Substitutions in a minibinder against a DUF3368 domain

The binder covers a patch of strands, loops and helix edges on a DUF3368 domain-containing protein from Acidobacteriota, where nonpolar side chains lie among charged ones. It is a 70-residue minibinder that meets this surface with two helices. All structures and binding effects here are computed predictions, with no experimental measurement behind them.

Target: MLRIAVVDASPLINLTHLGLARELALFFDIVYVPRAVQRELNEKERFRYRLNKLYKTGFFARCAVGDATNLQLLLVDPKIHEGEAEALIQGQELRAPFFIGDEEKARVIAERMGTKPVGTARLLARLHLEGRAPEPWSLIRKLRRDRNFRVSDDIVQQAIDMAAEPI

Starting binder: QRLFLSSERRRRLRRIARRFLRRVAEMYADSDGGWDDGDASARLAKLHARAIEVLDRLLDEAEAAEQRRQ

The predicted pose of the binder on its target:
């Protein structure tokens, strides 16, 4: 079984900020980066360079949505931004079982689509258990300070409590 | 001594699959830059599903062949 994920911009930026984006290779065979996410990251020269390095690892690949109708239907909801909507639709088109995202509305939609949402906090907790990252709460506090990470304490703690289970 | 050959063979097949899926995705992601390359992305999804089917079969066959050498 191939472990395929599609990633939203926020978790990719945050993991890159922590220097942990390459460590996702422990959990996934490939991580797809939707075009809107690519565009968002490429608008900042620092992230464009880092994203190109991630593509060279062979674990990250670009993708684009083929069915614009379903994308536009999802974007009717103003609380869902383009990168999230593209990731959700691309997950369906590529049969990717995982959606890497932190926004609550997008995670609910992923579950309804039969795609497993995986958040930043759970990834950090899993990486810590694998000996690849510091204690998760220290990293969450750093993301809140540096990146305005807005996931609640309850959701973070729930992700940590579930970390014994593989992704 | 080589009791774990199936896990190494599975790991190698996963690397091959990743490279193939990446190439298919990148071939279509660089078209026109528009949102309307639906035919290419639909073909990508079909190629991904086909690749998954073939790879799962190859992994099962490799495992079965190794067990037969017992």
């Amino acid at each position: 079984m191939l472990r395929i994920a599609v990633v939203d911009a926020s978790p990719l930026i945050n993991l890159t900020h922590l220097g942990l984006a390459r460590e996702l290779a422990l959990f996934f065979d490939i991580v797809y980066v939707p075009r809107a996410v690519q565009r968002e990251l490429n608008e900042k020269e620092r992230f464009r360079y880092r994203l190109n390095k991630l593509y060279k690892t062979g674990f990250f690949a670009r993708c684009a949505v083929g069915d614009a109708t379903n994308l536009q239907l999802l974007l009717v909801d103003p609380k869902i931004h383009e990168g999230e909507a593209e990731a959700l639709i691309q997950g369906q088109e590529l049969r990717a079982p995982f959606f890497i995202g932190d926004e609550e509305k997008a995670r609910v939609i992923a579950e309804r689509m039969g795609t497993k949402p995986v958040g930043t906090a759970r990834l950090l907790a899993r990486l810590h258990l694998e000996g690849r990252a510091p204690e998760p709460w220290s990293l969450i506090r750093k993301l809140r300070r540096d990146r305005n990470f807005r996931v609640s304490d309850d959701i973070v703690q729930q992700a940590i409590d579930m970390a014994a289970e593989p992704i | 001594q080589r009791l774990f050959l199936s896990s190494e063979r599975r790991r190698r097949l996963r690397r091959i699959a990743r490279r193939f899926l990446r190439r298919v995705a990148e071939m279509y992601a660089d078209s026109d830059g528009g949102w309307d390359d639906g035919d290419a992305s639909a073909r990508l999804a079909k190629l991904h599903a086909r690749a998954i089917e073939v790879l799962d079969r190859l992994l099962d066959e490799a495992e079965a062949a190794e067990q037969r050498r017992q």

Every substitution is in the binder, and each mutant is compared with the baseline, the best design up to that point.

1. Ala49, in helix 2, rests against target Arg95. Does A49I strengthen, weaken or preserve binding? Result: Preserves it, by this estimate, and the baseline stays. The mutant cannot be placed reliably on the target, so whether the larger side chain fits remains uncertain.

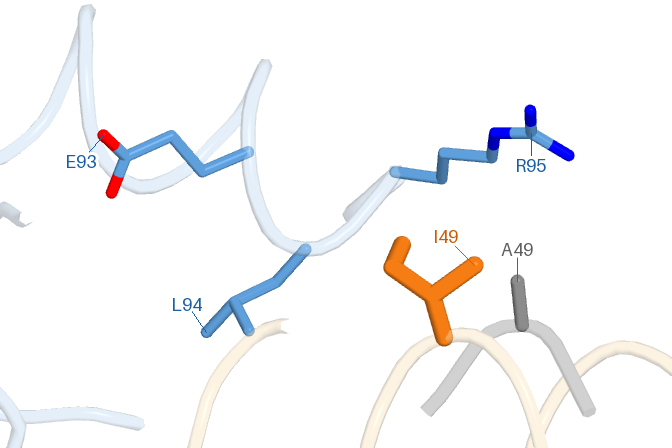
A49I near target Glu93, Leu94 and Arg95, with the old side chain gray, the new one orange and target residues blue. The close-ups each come from a single predicted structure, whose polar contacts are dashed; the text follows the consensus of the predictions, so the two can differ.

2. In helix 1, Arg14 forms a salt bridge with target Asp29 and hydrogen-bonds to the target's Met1 backbone. Arg18 lies against target Asp29, Ile30, Gly58 and Phe59, while Leu44 in helix 2 has no steady contact. Do R14Y, R18E and L44F together make a better binder? Result: No, a worse one is predicted. No dependable pose emerges. Losing two positive charges and adding a negative one near target Asp29 could be costly, though no substitution is isolated.

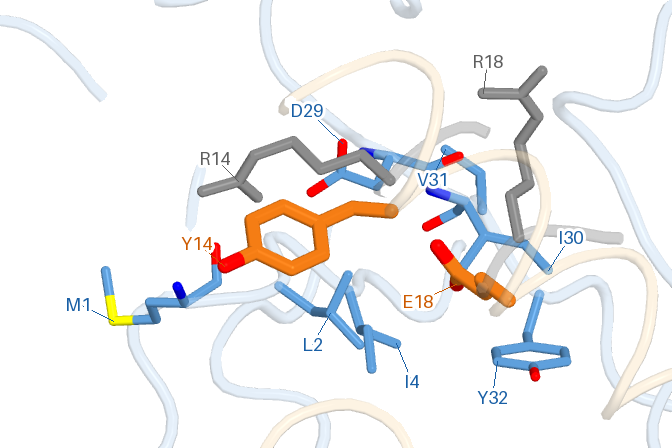
R14Y and R18E overlaid on the baseline pose, near target Met1, Asp29 and Ile30.

3. Binder Ala17 touches target Leu2, and Glu26 grazes target Arg62. Binder His48 sits against target Tyr32 and Leu94, hydrogen-bonding to the tyrosine. Is complex formation favored or disfavored by A17M, E26Y and H48V together? Result: Disfavored, in the prediction. The binding geometry is uncertain. Valine cannot supply histidine's side-chain hydrogen bond, but either accompanying substitution may also matter.

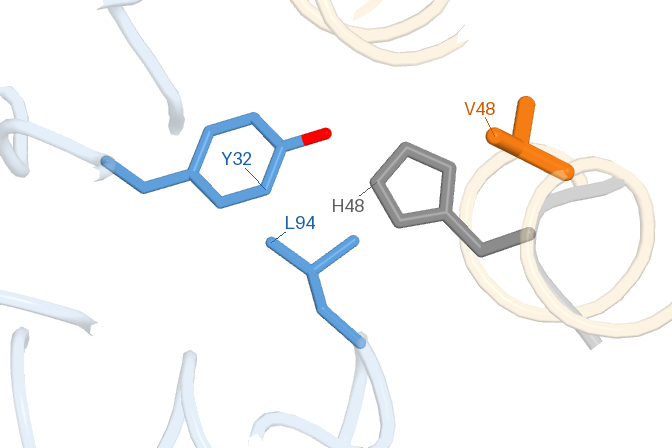
H48V overlaid on the baseline pose, beside target Tyr32 and Leu94.

4. Leu21, in helix 1, has a backbone hydrogen bond with target Tyr32. Where does L21K land relative to the baseline? Result: Below it in predicted binding. The model settles on no clear pose. Lysine plausibly brings a charge too close to the target's nonpolar Ile4 and Ile30.

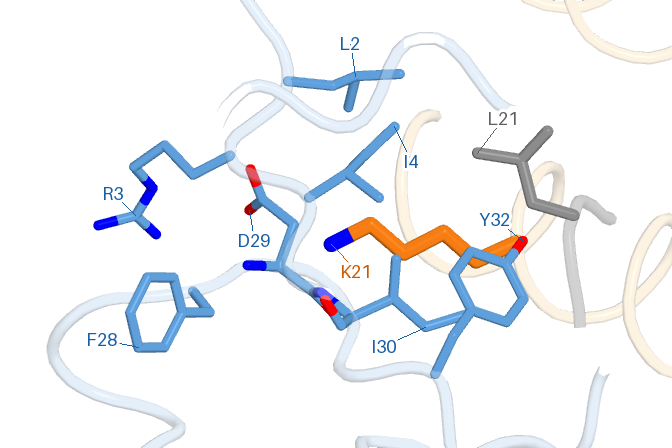
L21K overlaid on the baseline pose, near target Ile4, Ile30 and Tyr32.

5. Ala17, in helix 1, nestles against target Leu2. Would A17H make the binder better? Result: Probably not; the prediction looks worse. Its placement is unresolved, but a bulky, polar ring may suit this nonpolar contact poorly. The earlier mutant with methionine here also falls short, consistent with limited room.

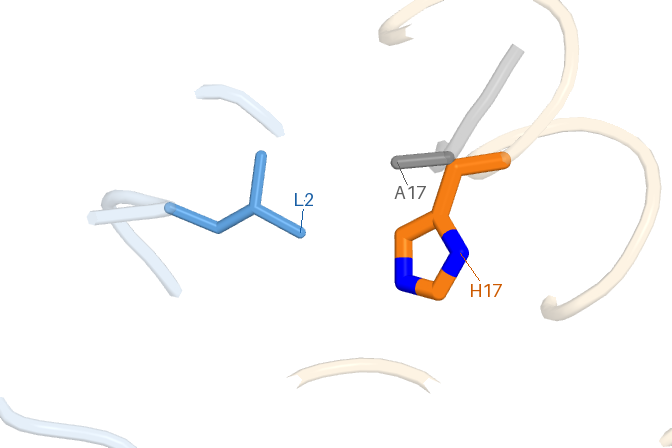
A17H beside target Leu2.

6. Binder Arg18 lies along target Asp29 and hydrogen-bonds to the target's Gly58 backbone. In helix 2, Asp37 has no steady partner and Ala45 just reaches target Glu93. What is the expected effect of R18F, D37E and A45Q together? Result: They are expected to diminish binding. There is no trustworthy pose to inspect. Phenylalanine lacks arginine's charge and hydrogen-bond donors, but its effect cannot be separated from the others.

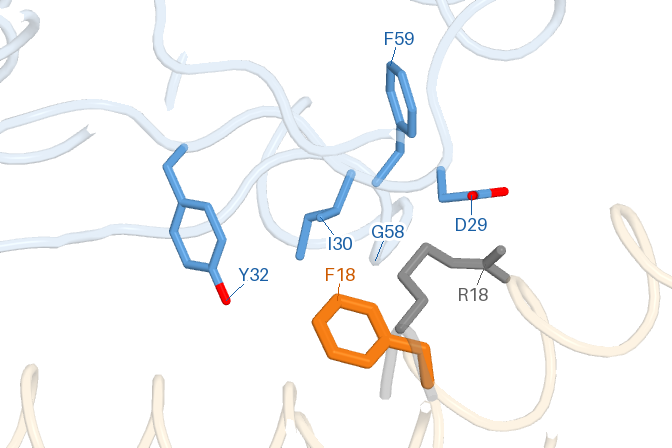
R18F near target Asp29, Ile30, Gly58 and Phe59.

7. Binder Arg14 pairs with target Asp29, although it also sits near the positive target Arg3. What is the best estimate for R14E: stronger, weaker or preserved binding? Result: Weaker, by this estimate. The new contacts cannot be established. Losing the attraction to Asp29 probably outweighs any relief near Arg3, which also fits the mutant carrying tyrosine here.

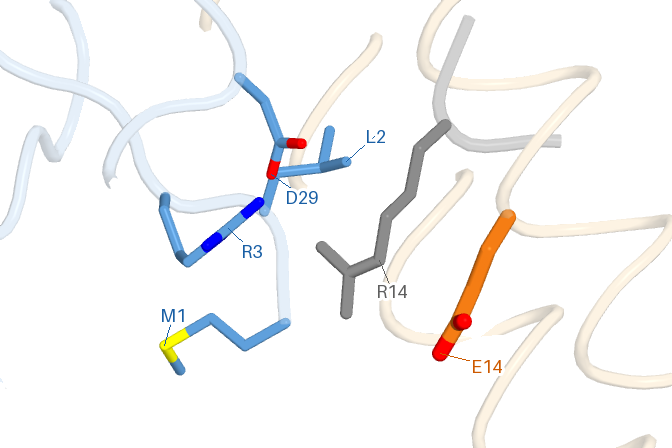
R14E near target Met1, Leu2, Arg3 and Asp29.

8. Asp30, at the end of helix 1, only brushes target Arg35. Does D30S make this a better binder? Result: Yes, it is predicted to, and it becomes the baseline. Serine likewise only brushes Arg35, while binder Tyr28 gains contact with target Gly66. The helix end may settle differently, but the local contacts do not explain the gain.

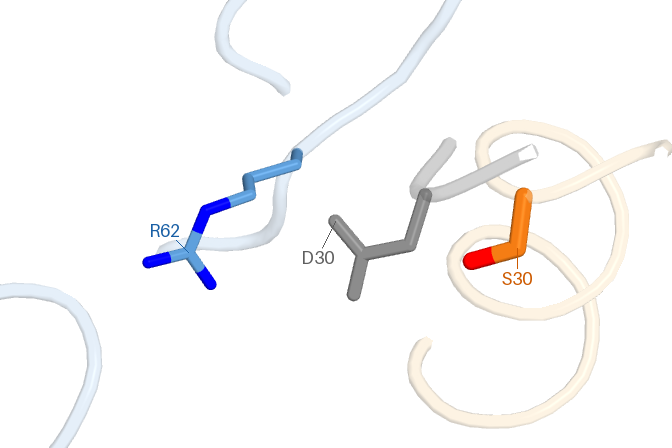
D30S near target Arg62.

9. Binder Leu21 still has its backbone hydrogen bond with target Tyr32. Is complex formation favored or disfavored by L21M? Result: Strongly favored in the model, and this is the new baseline. Methionine settles against target Ile4 and Ile30, and the pose shifts. Binder Arg18 gives up its contacts with target Ile30, Phe59 and the Gly58 backbone, but gains a salt bridge with target Asp29. Binder Ala25 and Tyr28 meet target Ala61 and Cys63, respectively. A flexible, uncharged chain seems to fit this nonpolar spot better than branched leucine or charged lysine.

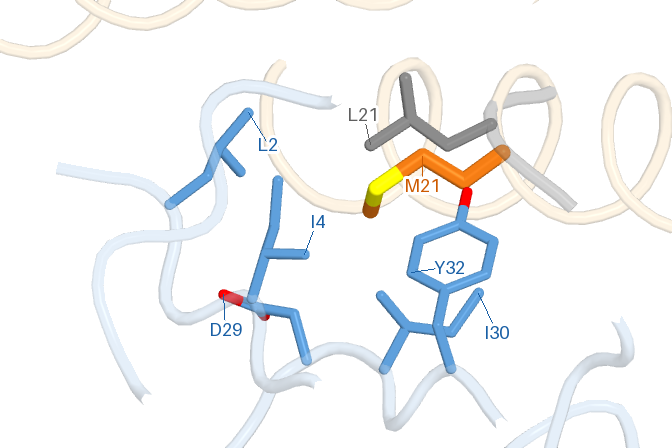
L21M near target Ile4, Ile30 and Tyr32.

10. Ala29, late in helix 1, now makes only glancing contact with target Arg62. Where does A29E land relative to the baseline? Result: On par in predicted binding, so it is not kept. Glutamate leans on Arg62, and binder Ser41 gains contact with target Ala64. The opposite charges form no salt bridge, which may be why little changes.

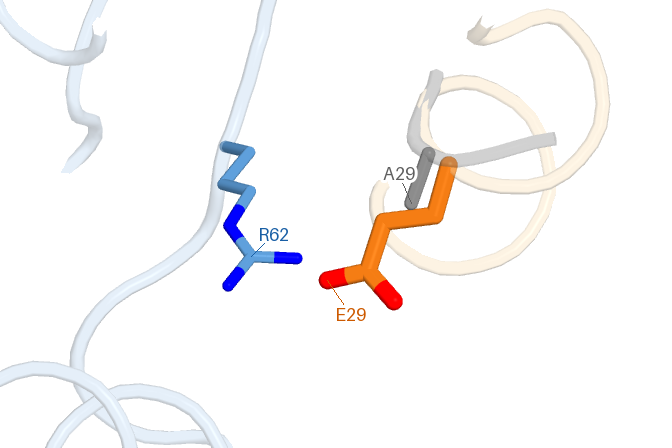
A29E beside target Arg62.

11. Ala45, in helix 2, now sits against target Glu93. Would A45L make the binder better? Result: Probably not; it looks much worse in the prediction. Leucine still touches Glu93, but the binder's Arg18 salt bridge with target Asp29 disappears, as do its contacts from Ala25 and Tyr28 to target Ala61 and Cys63. The extra bulk may nudge the binder out of position.

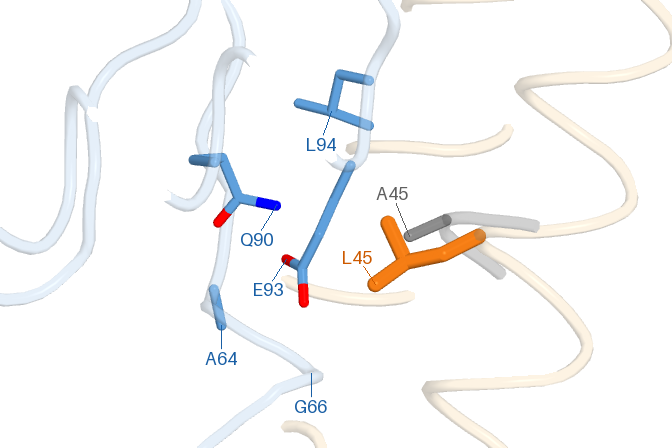
A45L near target Gln90, Glu93 and Leu94.

12. Binder Tyr28 covers target Cys63, Ala64 and Leu94. Binder Ala49 touches target Arg95, and Asp60 scarcely reaches target Met1. In short, what should be expected of Y28T, A49I and D60E together? Result: They are expected to diminish binding greatly. No convincing pose is found. Losing the broad aromatic ring is a reasonable suspect, since A49I alone is about neutral on an earlier baseline, but this mutant cannot single it out.

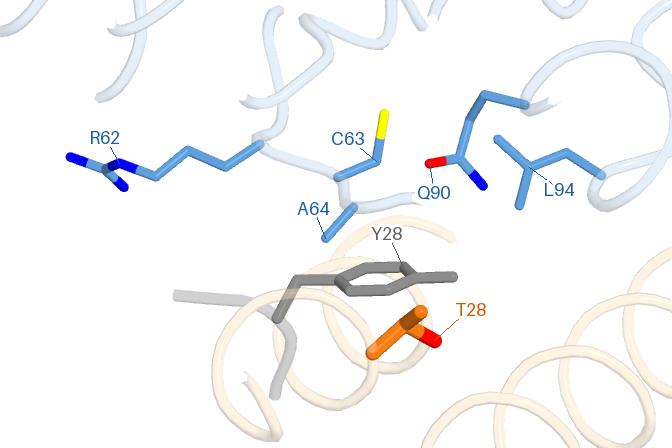
Y28T near target Cys63, Ala64 and Leu94.

13. In the binder's loop, Asp32 has no steady contact and Trp35 skims target Arg35 and Ala64. Glu53, in helix 2, forms a salt bridge with target Arg95. Do D32A, W35N and E53D together strengthen, weaken or preserve binding? Result: They strengthen it, by this estimate, and all three enter the baseline. Binder Ala32 grazes target Arg35, Asn35 has no steady partner, and Asp53 keeps the salt bridge. Binder Asp37 now pairs with target Arg35, while Ser41 and Ile52 gain contacts with target Ala64 and Arg95. Smaller side chains may let helix 2 sit more snugly, though the credit belongs to the group.

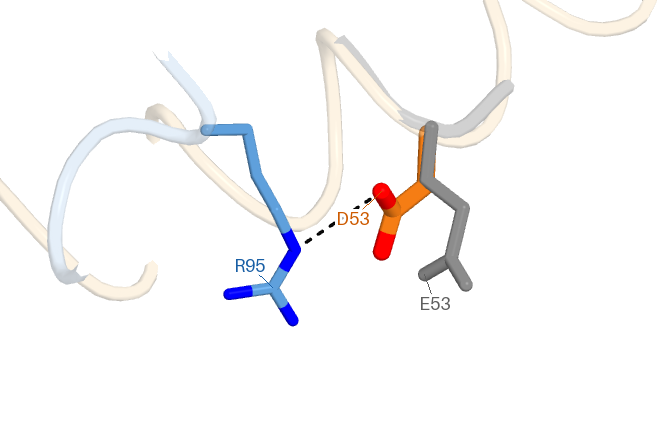
E53D beside target Arg95.

14. On this baseline, binder Ala29 has no steady target contact. Does A29E make a better binder here? Result: No, a much worse one is predicted. Glutamate gains a salt bridge with target Arg35, hydrogen bonds to target Gln38 and the Cys63 backbone, and contact with target Arg62. Yet the binder loses its Arg18 salt bridge and its Ala25 and Tyr28 contacts with target Ala61 and Cys63. Those interactions survive when A29E is neutral in mutant 10, suggesting that the new bonds here come at the expense of the overall fit.

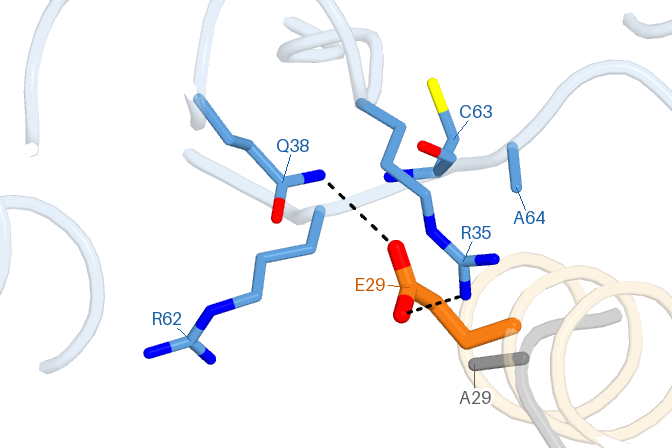
A29E near target Arg35, Gln38, Arg62 and Cys63, with the old binder laid onto the new pose.

15. Phe4, early in helix 1, makes no lasting contact with the target. Is complex formation favored or disfavored by F4E? Result: Strongly disfavored, as computed. Glutamate finds no partner either, yet binder Arg18 loses its salt bridge with target Asp29 and binder Ala42 leaves target Gly66. The effect appears indirect, and its cause is unclear.

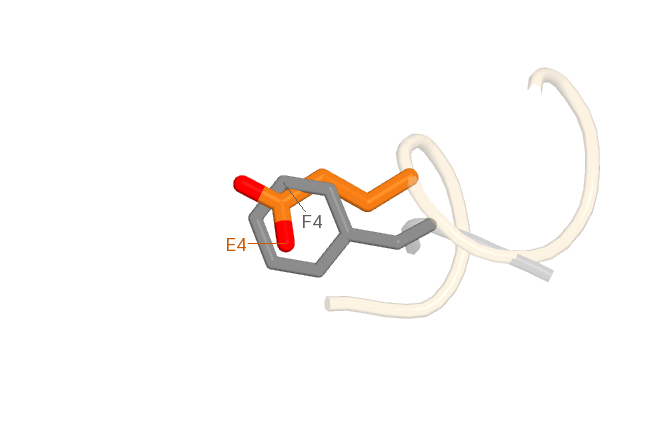
F4E, with the old binder laid onto the new pose and no target residue close enough to draw.

16. Leu58, in helix 2, also lacks a steady target contact. Where does L58R land relative to the baseline? Result: Far below it in predicted binding, with no reliable pose. Leucine may help hold the binder's helices together, a role poorly suited to charged arginine, though the interface contacts cannot confirm this.

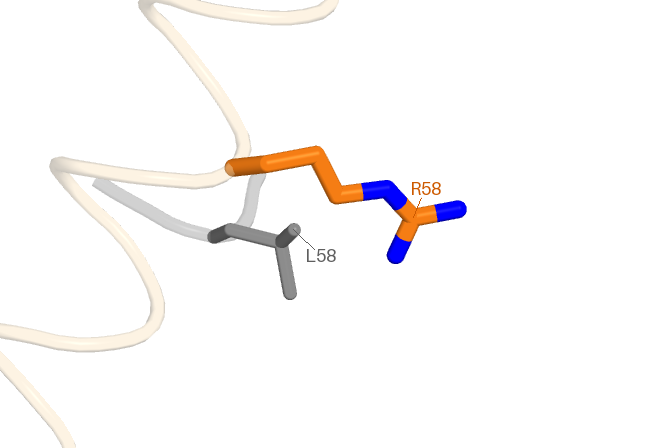
L58R overlaid on the baseline pose, with no target residue close enough to draw.

The best design is mutant 13, carrying L21M, D30S, D32A, W35N and E53D. It is predicted to bind far better than the starting binder, with a confidently modelled interface.

Final binder: QRLFLSSERRRRLRRIARRFMRRVAEMYASSAGGNDDGDASARLAKLHARAIDVLDRLLDEAEAAEQRRQ

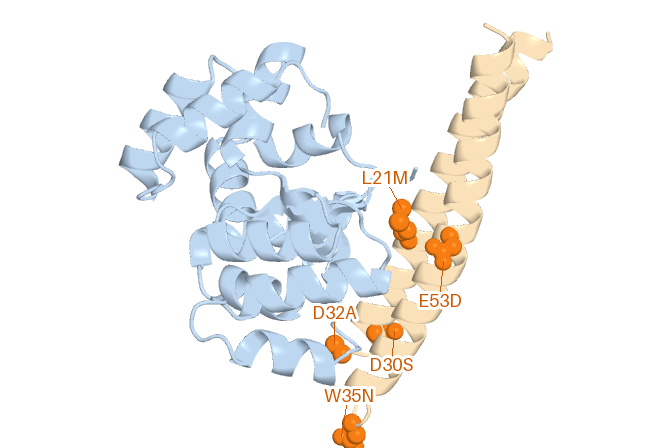
The whole final complex, with the target pale blue, the binder pale orange and side chains that differ from the start as orange spheres.

What does this target want from a binder? The predictions favor a nonpolar center flanked by complementary charges. Binder Met21, the largest gain, covers target Ile4, Ile30 and Tyr32, while Ile52, Leu55 and Leu59 gather around target Leu2. Binder His48 hydrogen-bonds to target Tyr32 and the Leu94 backbone, and Tyr28 lays its ring over target Cys63 and Ala64. Around these, the models favor arginines at binder positions 14 and 18 for target Asp29, and acidic side chains at 37 and 53 for target Arg35 and Arg95. Alanine suits the close contacts at binder positions 17 and 45, and serine is preferred to aspartate at 30.

The predictions argue against bulk at 17 or 45, lysine at 21, charge reversal at 14, and glutamate at 29, whose extra bonds bring no gain. They also favor leaving binder Phe4 and Leu58 uncharged, even though neither steadily touches the target.